User: A glutamine on a helix of Naegleria acyl carrier protein sits ringed by nanobody side chains. How is the interface built around it?

Target: MLNRLARASRGIHHQISTPLIINQTRFYSNSPSYPKNVIEQKVIEILTKHDNIKTTPTGTSHLVKDLGLDSLDSAEIIHEVENEFVLEINDDVAFQLQSVPQIVEFVYKETHHH

Starting nanobody: EVQLVESGGGLVQPGGSLRLSCTTSTSLSSIDVMGWYRQAPGKQRELVASIWSSGIINYADSMKGRFTISRDNARNTVFLEMNNLTTEDTAVYYCNALRFVPGGPHPSYWGQGTQVTVSS

The predicted pose of the binder on its target:
């Protein structure tokens, strides 16, 4: 999925087809190791764009209690988190991700595995 | 591998209280989320409460402030204090331990369960 119409300032894509380009763009090997505040911003953006949100999401929002999401909405949010951060979130983990802080904590641990 | 042993279930009258315990074979600090689930006959297993190593606590809305989850790291034990019990709380209660393993499956471990029966 490529919607790069006004990406004139991007300049990365053409170098990816060779080992040198891969080295220059190492960001594509795994999900980047974002600090927690950046992860939080991205999670809030995902929530803000979701159709069934009842209130404005914040860094402390609970998906059900604060944002009014049902189980289907929550599953869709988790799927979007998987796509954004290039993660796999099995059902046992997904069931525990009920708030922005919990999603941020999980994503942070998953993307900072040293 | 984490082994979990639940205890504290039993028969109780409506309005009564029970305290469930779940003892783990490893340090609680090595477990990312401890949880209590329950399954009534003919129903799917549902989350009751969970406590994260970071201290974040979740309760299912159906518990309405009647249940409290807590932990004792020195004893590797997680508790579920249940008050004002009704017949709808009758179920097998399971302890669950969840570990976040970056890049791999996130294994979850279950106890055998302890029966709670609320009956007059």
């Amino acid at each position: 999925m490529l919607n790069r119409l006004a990406r004139a300032s991007r300049g990365i894509h053409h170098q990816i087809s060779t080992p040198l380009i891969i080295n220059q763009t190492r960001f594509y090997s795994n999900s980047p190791s974002y600090p927690k505040n950046v992860i939080e911003q991205k999670v809030i953006e995902i929530l803000t764009k979701h159709d069934n949100i009842k209130t404005t999401p914040t860094g402390t929002s609970h998906l059900v209690k604060d944002l009014g999401l049902d189980s289907l909405d929550s599953a869709e949010i988790i799927h979007e988190v998987e796509n954004e951060f290039v993660l796999e979130i099995n059902d046992d983990v997904a069931f525990q991700l009920q708030s922005v802080p919990q999603i941020v904590e999980f994503v942070y641990k998953e993307t900072h595995h040293h | 591998e984490v082994q979990l042993v639940e205890s504290g279930g039993g028969l109780v009258q409506p309005g009564g209280s029970l305290r469930l315990s779940c003892t783990t074979s490893t340090s609680l600090s090595s477990i990312d989320v401890m949880g209590w689930y329950r399954q009534a006959p003919g129903k799917q297993r549902e989350l009751v409460a969970s406590i994260w190593s970071s201290g974040i606590i979740n309760y299912a809305d159906s518990m309405k402030g009647r249940f409290t989850i807590s932990r004792d790291n020195a004893r590797n034990t997680v508790f579920l204090e249940m008050n004002n019990l009704t017949t709808e709380d009758t179920a097998v209660y399971y302890c669950n331990a969840l570990r976040f393993v970056p890049g791999g499956p996130h294994p979850s471990y279950w106890g055998q369960g302890t029966q709670v029966t609320v009956s007059s």

Reply: The structures and binding effects here are all computed, so they are plausible guesses rather than measurements. Numbering runs sequentially along each chain, not by an antibody scheme.

That glutamine, target Gln96, hydrogen-bonds with binder Tyr37 and Ser50 and touches binder Val33, Trp52 and Leu98. The nanobody's CDR2 loop covers target Pro101, Gln102 and Glu105, while CDR3 reaches from target Asp92 and Val93 to Glu110.

User: What do p.Val101Gly and p.Pro102Arg do together in CDR3?

Reply: Binder Val101 only grazes target Glu110, and binder Pro102 rests against target Glu110 and His113. Predicted binding is greatly improved, and this candidate becomes the template for further mutations. The backbone of Gly101 takes over from binder Gly103 in hydrogen-bonding to target Glu110, while the arginine finds no lasting partner. Glycine's flexibility may let the loop settle, though this pair cannot apportion credit.

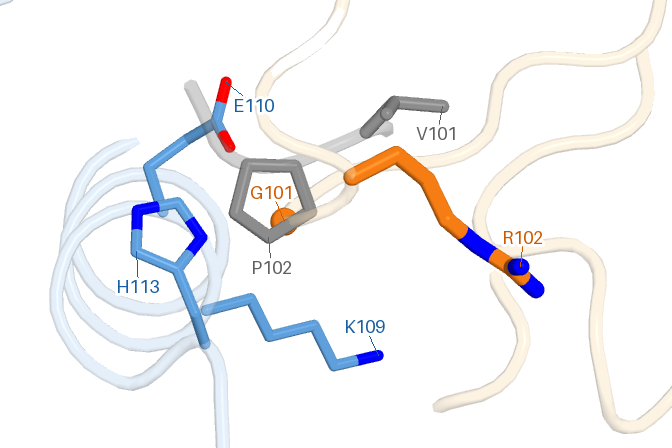
Mutations p.Val101Gly and p.Pro102Arg, with old side chains gray, new ones orange, and target Lys109, Glu110 and His113 blue. Throughout, dashed lines are the polar contacts of just the one model drawn; the discussion ignores those that don't recur across predictions.

User: What about p.Leu98Phe?

Reply: Binder Leu98 lies against target Asp92, Val93 and Gln96. The candidate is predicted to bind much more weakly, so the template stays. Phenylalanine touches the same residues, but binder Ser108 loses its hydrogen bond and packing with target Asp92. The ring probably crowds its neighbors.

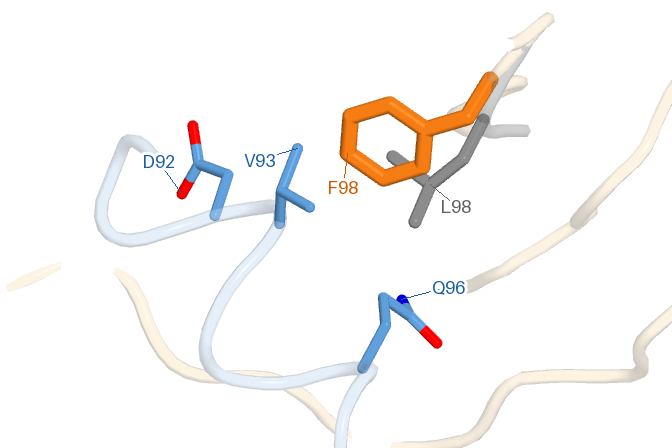
Mutation p.Leu98Phe with target Asp92, Val93 and Gln96.

User: And p.Ser50Thr with p.Ser54Asp?

Reply: These CDR2 serines hydrogen-bond to target Gln96 and Glu105, respectively. The pair is computed to be strongly unfavorable and is dropped. Threonine hardly reaches the glutamine, and aspartate puts a negative charge beside the glutamate. Lost hydrogen bonds, repulsion or both could be responsible.

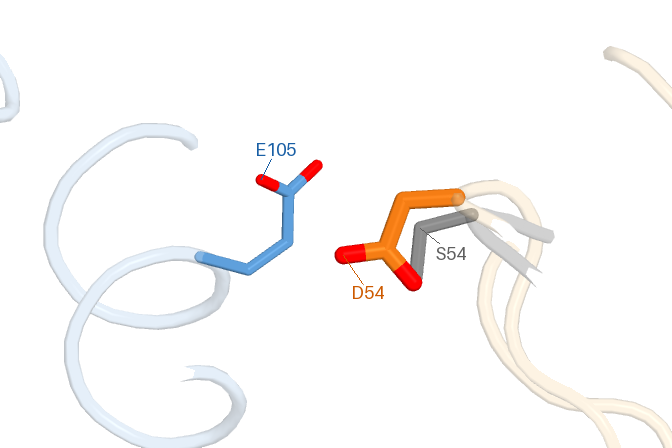
Mutation p.Ser54Asp with target Glu105.

User: How does p.His106Gln fare?

Reply: In the template, CDR3's His106 has no stable target contact. The mutation is predicted to boost binding and is carried forward. Glutamine hydrogen-bonds to target Glu110 and the backbones of Glu88 and Asn90, and nestles against target Val93 and Phe106. Its flexible amide, both donor and acceptor, seems to reach partners that the ring cannot.

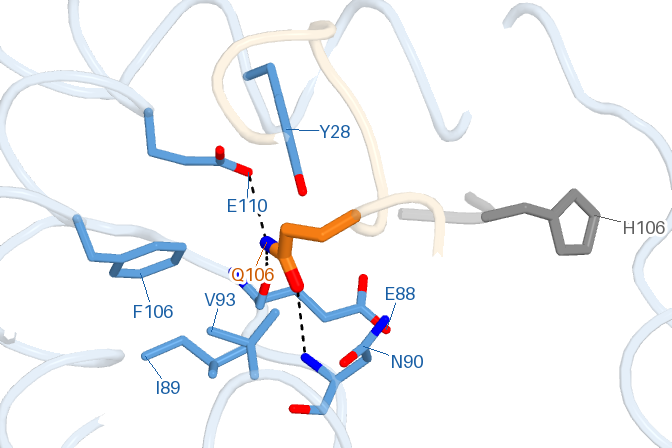
Mutation p.His106Gln, with the old binder overlaid on the new pose, near target Glu88, Asn90, Val93, Phe106 and Glu110.

User: What happens with p.Ile56Leu and p.Gly104Glu?

Reply: Ile56 in CDR2 touches target Pro101 and Gln102, while Gly104 in CDR3 skims target Glu110. This candidate is superior by the score and becomes the template. Leucine keeps the same partners. Glutamate lies against target Leu87 and Glu88, hydrogen-bonding to the latter's backbone, and binder Asn58 gains bonds to target Gln96. These gains apparently outweigh placing an acid near target Glu88 and Glu110, but neither mutation can be credited alone.

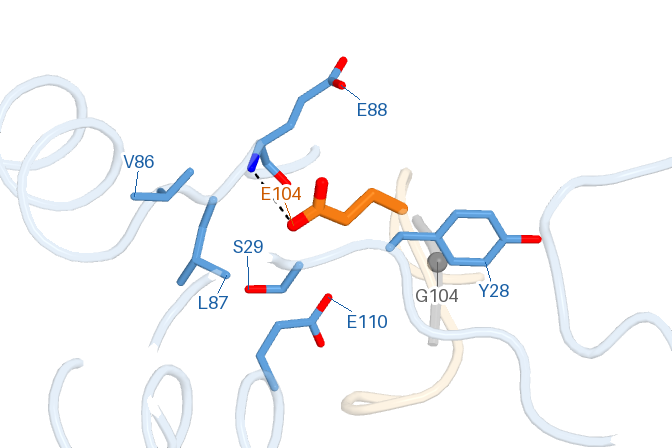
Mutation p.Gly104Glu with target Leu87, Glu88 and Glu110.

User: And p.Leu56Ile with p.Gly101Met?

Reply: Binder Leu56 covers target Pro101 and Gln102, and binder Gly101 makes backbone hydrogen bonds to target Glu110 and His114. Predicted binding is sharply reduced, and the template stands. Isoleucine loses the proline contact, while methionine keeps the glutamate bond but not the histidine one. Binder Asn58 also releases target Gln96, so both loops may contribute.

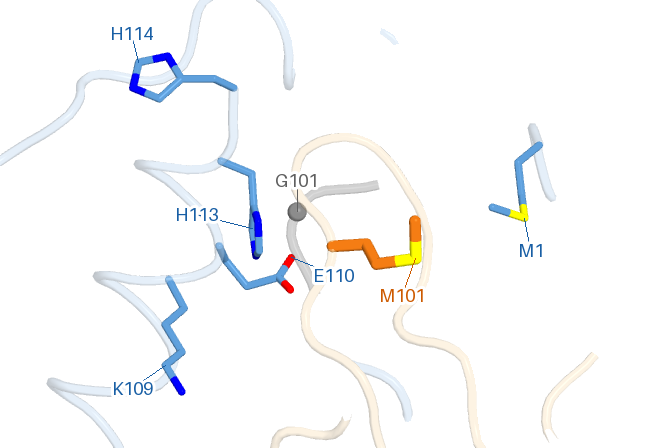
Mutation p.Gly101Met with target Lys109, Glu110, His113 and His114.

User: What about p.Val33Arg with p.Gly103Ala?

Reply: Val33 in CDR1 sits against target Gln96, and Gly103 in CDR3 brushes target Arg26, Tyr28 and Glu110. The candidate is far inferior by the score and is set aside. No reliable binding arrangement emerges, so contacts cannot explain it. Arginine may simply be too large beside the glutamine.

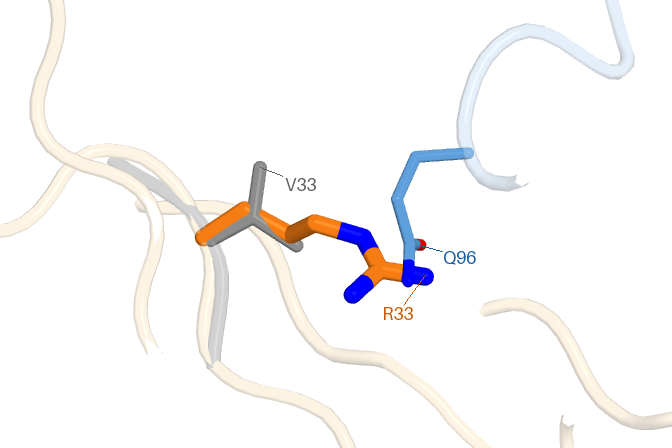
Mutation p.Val33Arg, overlaid on the template's pose, with target Gln96.

User: What does p.Phe100Gly do?

Reply: CDR3's Phe100 presses against target Val93, Phe106 and Lys109, and its backbone bonds to target His114. The mutation is predicted to diminish binding greatly and is not kept. Glycine scarcely meets target Val93 and Glu110, and the nanobody shifts. Binder Arg102 now bonds to target Glu110 in place of binder Gly101. The ring likely anchors the loop on a hydrophobic patch.

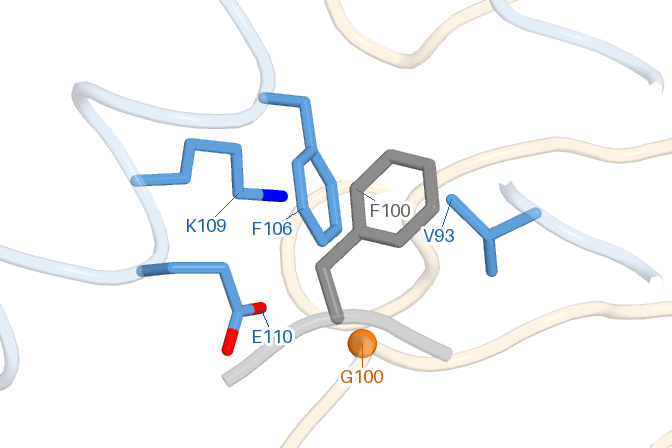
Mutation p.Phe100Gly with target Val93, Phe106, Lys109 and Glu110.

User: How about p.Leu56Phe with p.Glu104Tyr?

Reply: Binder Leu56 meets target Pro101 and Gln102, and binder Glu104 meets target Leu87 and Glu88. Predicted binding is essentially unchanged, so the template remains. Phenylalanine adds contact with target Glu105, while tyrosine lies along target Glu88, Ile89 and Asn90, its backbone bonding to target Tyr28. Losses may offset this, as binder Trp52 leaves target Phe106 and binder Ser53 releases target Lys109.

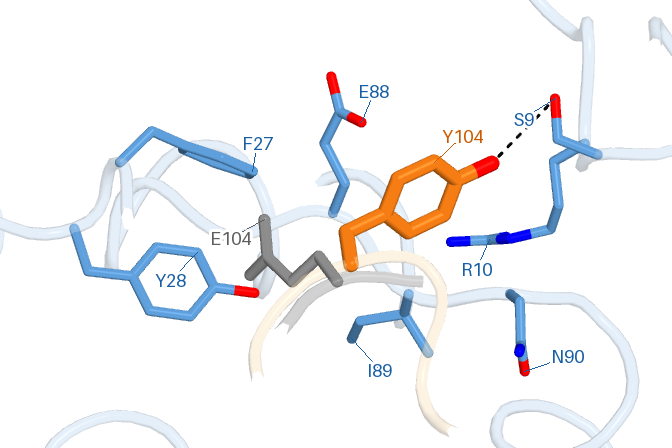
Mutation p.Glu104Tyr, with the old binder overlaid on the new pose, near target Tyr28, Glu88, Ile89 and Asn90.

User: And p.Leu56His with p.Arg99Tyr?

Reply: Binder Leu56 rests on target Pro101 and Gln102, whereas CDR3's Arg99 has no regular target partner. The candidate is about level by the score and does not replace the template. Histidine keeps leucine's contacts and hydrogen-bonds to target Glu105, and tyrosine stays unengaged. The same binder Trp52 and Ser53 contacts disappear, perhaps cancelling the gain.

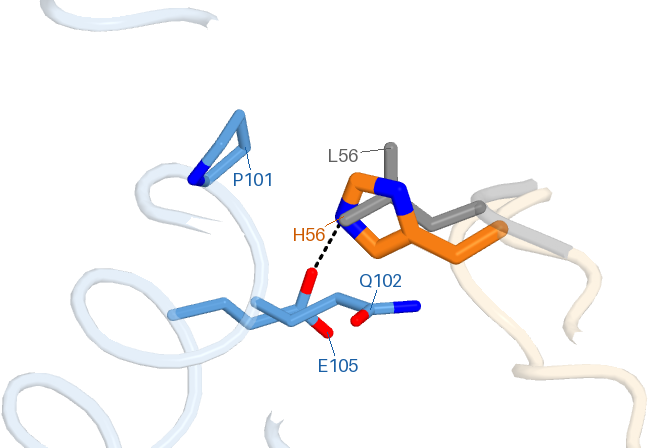
Mutation p.Leu56His with target Pro101, Gln102 and Glu105.

User: What does p.Gly101Val do alone?

Reply: It restores the starting residue where the binder's backbone bonds to target Glu110 and His114. This is computed to be highly unfavorable, so glycine stays. Valine only grazes target Glu110, and binder Glu104 loses its contact with target Leu87 and its bond to target Glu88. This isolates glycine's value, suggesting a loop shape that branched valine cannot easily adopt.

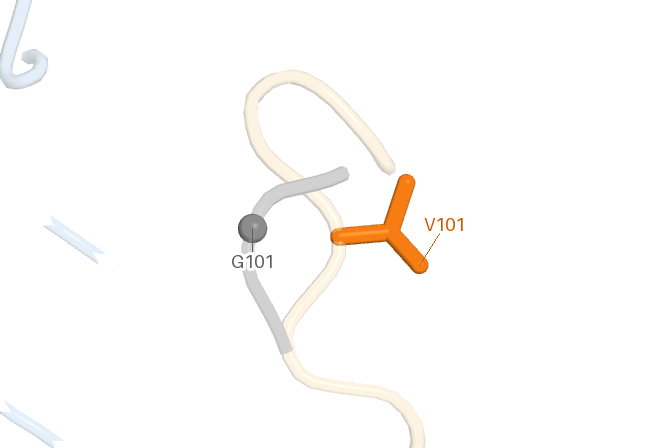
Mutation p.Gly101Val, with the old binder overlaid on the new pose and no target residue near enough to draw.

User: What about p.Phe100Leu with p.Ser108Arg?

Reply: Binder Phe100 covers target Val93, Phe106 and Lys109, and Ser108, also in CDR3, hydrogen-bonds to target Asp92. The candidate is predicted to bind far more weakly and is discarded. The nanobody moves, with leucine on target Glu76 and His79 and arginine forming salt bridges to target Asp73 and Glu76. These apparently cannot replace the contacts lost around target Asp92 and Gln96.

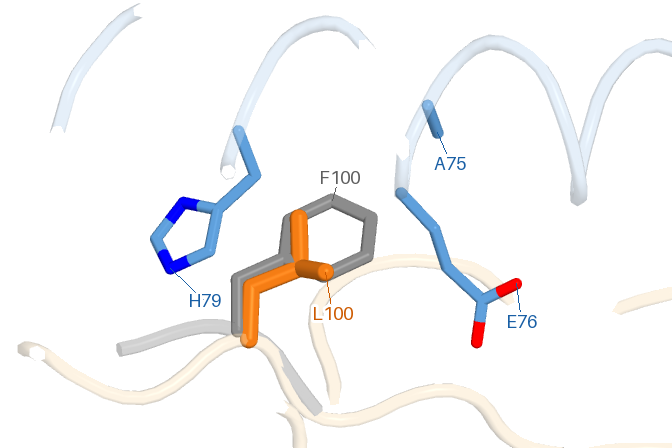
Mutation p.Phe100Leu, with the old binder overlaid on the new pose, near target Ala75, Glu76 and His79.

User: And p.Ser50Lys with p.Leu56Pro?

Reply: Binder Ser50 bonds to target Gln96, and binder Leu56 touches target Pro101 and Gln102. Predicted binding is greatly reduced, leaving the template in place. The nanobody cannot be placed with confidence, so any reason is conjecture: lysine may crowd the glutamine, or proline may distort CDR2.

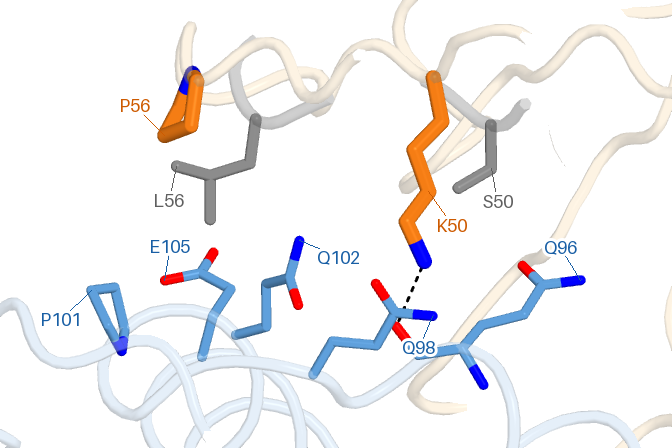
Mutations p.Ser50Lys and p.Leu56Pro with target Gln96, Gln98, Pro101, Gln102 and Glu105.

User: How do p.Leu98Ala and p.Ser108Tyr fare?

Reply: Binder Leu98 now contacts target Asp92 and Val93, and binder Ser108 bonds to that aspartate. By the score the pair is far inferior, and neither is retained. Alanine hardly reaches target Val93. Tyrosine leans on both target residues without serine's hydrogen bond, and framework Trp110 also loses its bond to the aspartate. Bulk seems a poor substitute for these polar contacts.

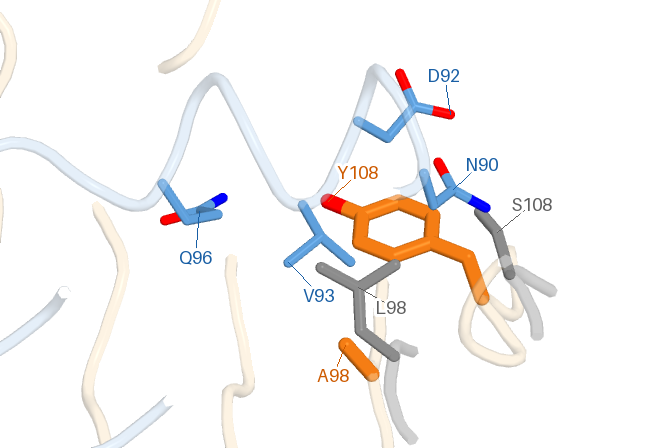
Mutations p.Leu98Ala and p.Ser108Tyr with target Asn90, Asp92, Val93 and Gln96.

User: What about p.Ser50Arg?

Reply: Binder Ser50 offers a hydrogen bond to target Gln96. Replacing it is predicted to diminish binding substantially, so serine stays. Arginine forms a salt bridge with target Asp92 and lies against the glutamine, but binder Val33, Tyr37 and Asn58 each lose an interaction with that glutamine. The long side chain probably disrupts a closely fitted cluster.

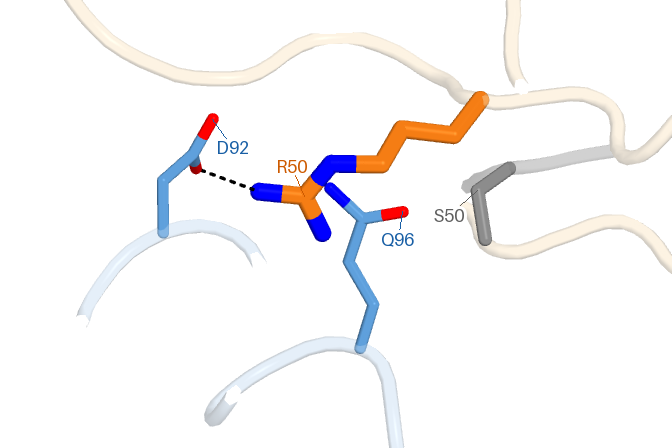
Mutation p.Ser50Arg with target Asp92 and Gln96.

User: And p.Arg99Ile?

Reply: Binder Arg99 makes no persistent target contact. The mutation is computed to be roughly neutral, and the template is kept. Isoleucine finds no partner either, suggesting that this side chain contributes little to the interface.

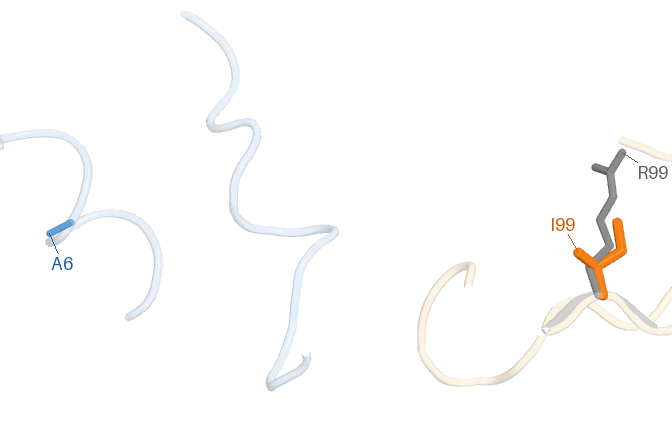
Mutation p.Arg99Ile with target Ala6.

User: What does p.Gly101Gln do?

Reply: Binder Gly101 holds target Glu110 and His114 through its backbone. The candidate is predicted to bind more weakly and is not adopted. Glutamine merely brushes target Glu110 and His113, and binder Glu104 loses its bond to target Glu88. As with valine, a side chain here seems to disturb the loop's shape.

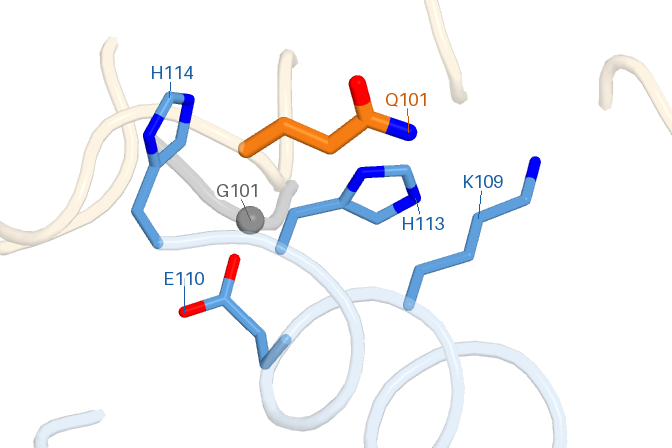
Mutation p.Gly101Gln with target Lys109, Glu110, His113 and His114.

User: Which design is best overall?

Reply: The template carrying p.Ile56Leu, p.Val101Gly, p.Pro102Arg, p.Gly104Glu and p.His106Gln is predicted to bind far more tightly than the start, with a confidently modelled interface.

Its sequence: EVQLVESGGGLVQPGGSLRLSCTTSTSLSSIDVMGWYRQAPGKQRELVASIWSSGLINYADSMKGRFTISRDNARNTVFLEMNNLTTEDTAVYYCNALRFGRGEPQPSYWGQGTQVTVSS

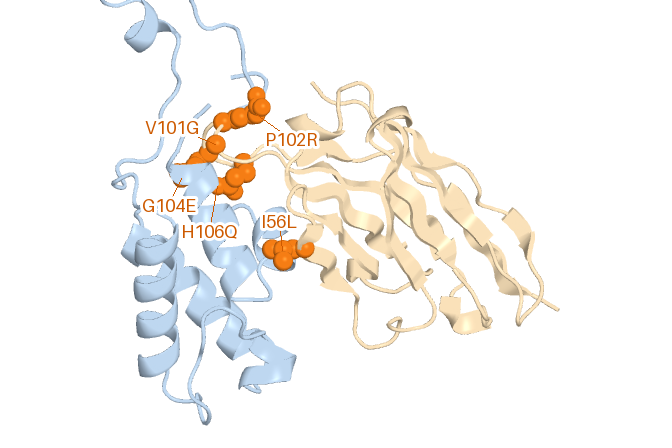
The whole final complex, with the target pale blue, the binder pale orange and side chains that differ from the start as orange spheres.

User: What does this target want from a binder?

Reply: The predictions favor a snug enclosure of target Gln96 by binder Val33, Tyr37, Trp52, Asn58 and a small, hydrogen-bonding Ser50. Around target Asp92, they favor a medium-sized aliphatic Leu98 on the binder, with hydrogen bonds from its Ser108 and Trp110. CDR3 does best with aromatic Phe100 on target Val93 and Phe106, flexible Gly101 bonding to target Glu110, and the amide of binder Gln106 reaching the target's loop backbone. Binder positions 56, 99 and 104 appear more tolerant.

The predictions disfavor stripping the ring from binder position 100, adding a side chain at 101, or enlarging 50 or 98, even when a salt bridge results. Arginine at binder position 33, an acid at 54, proline at 56 and bulk at 108 are also suspect, though each appears only alongside another mutation.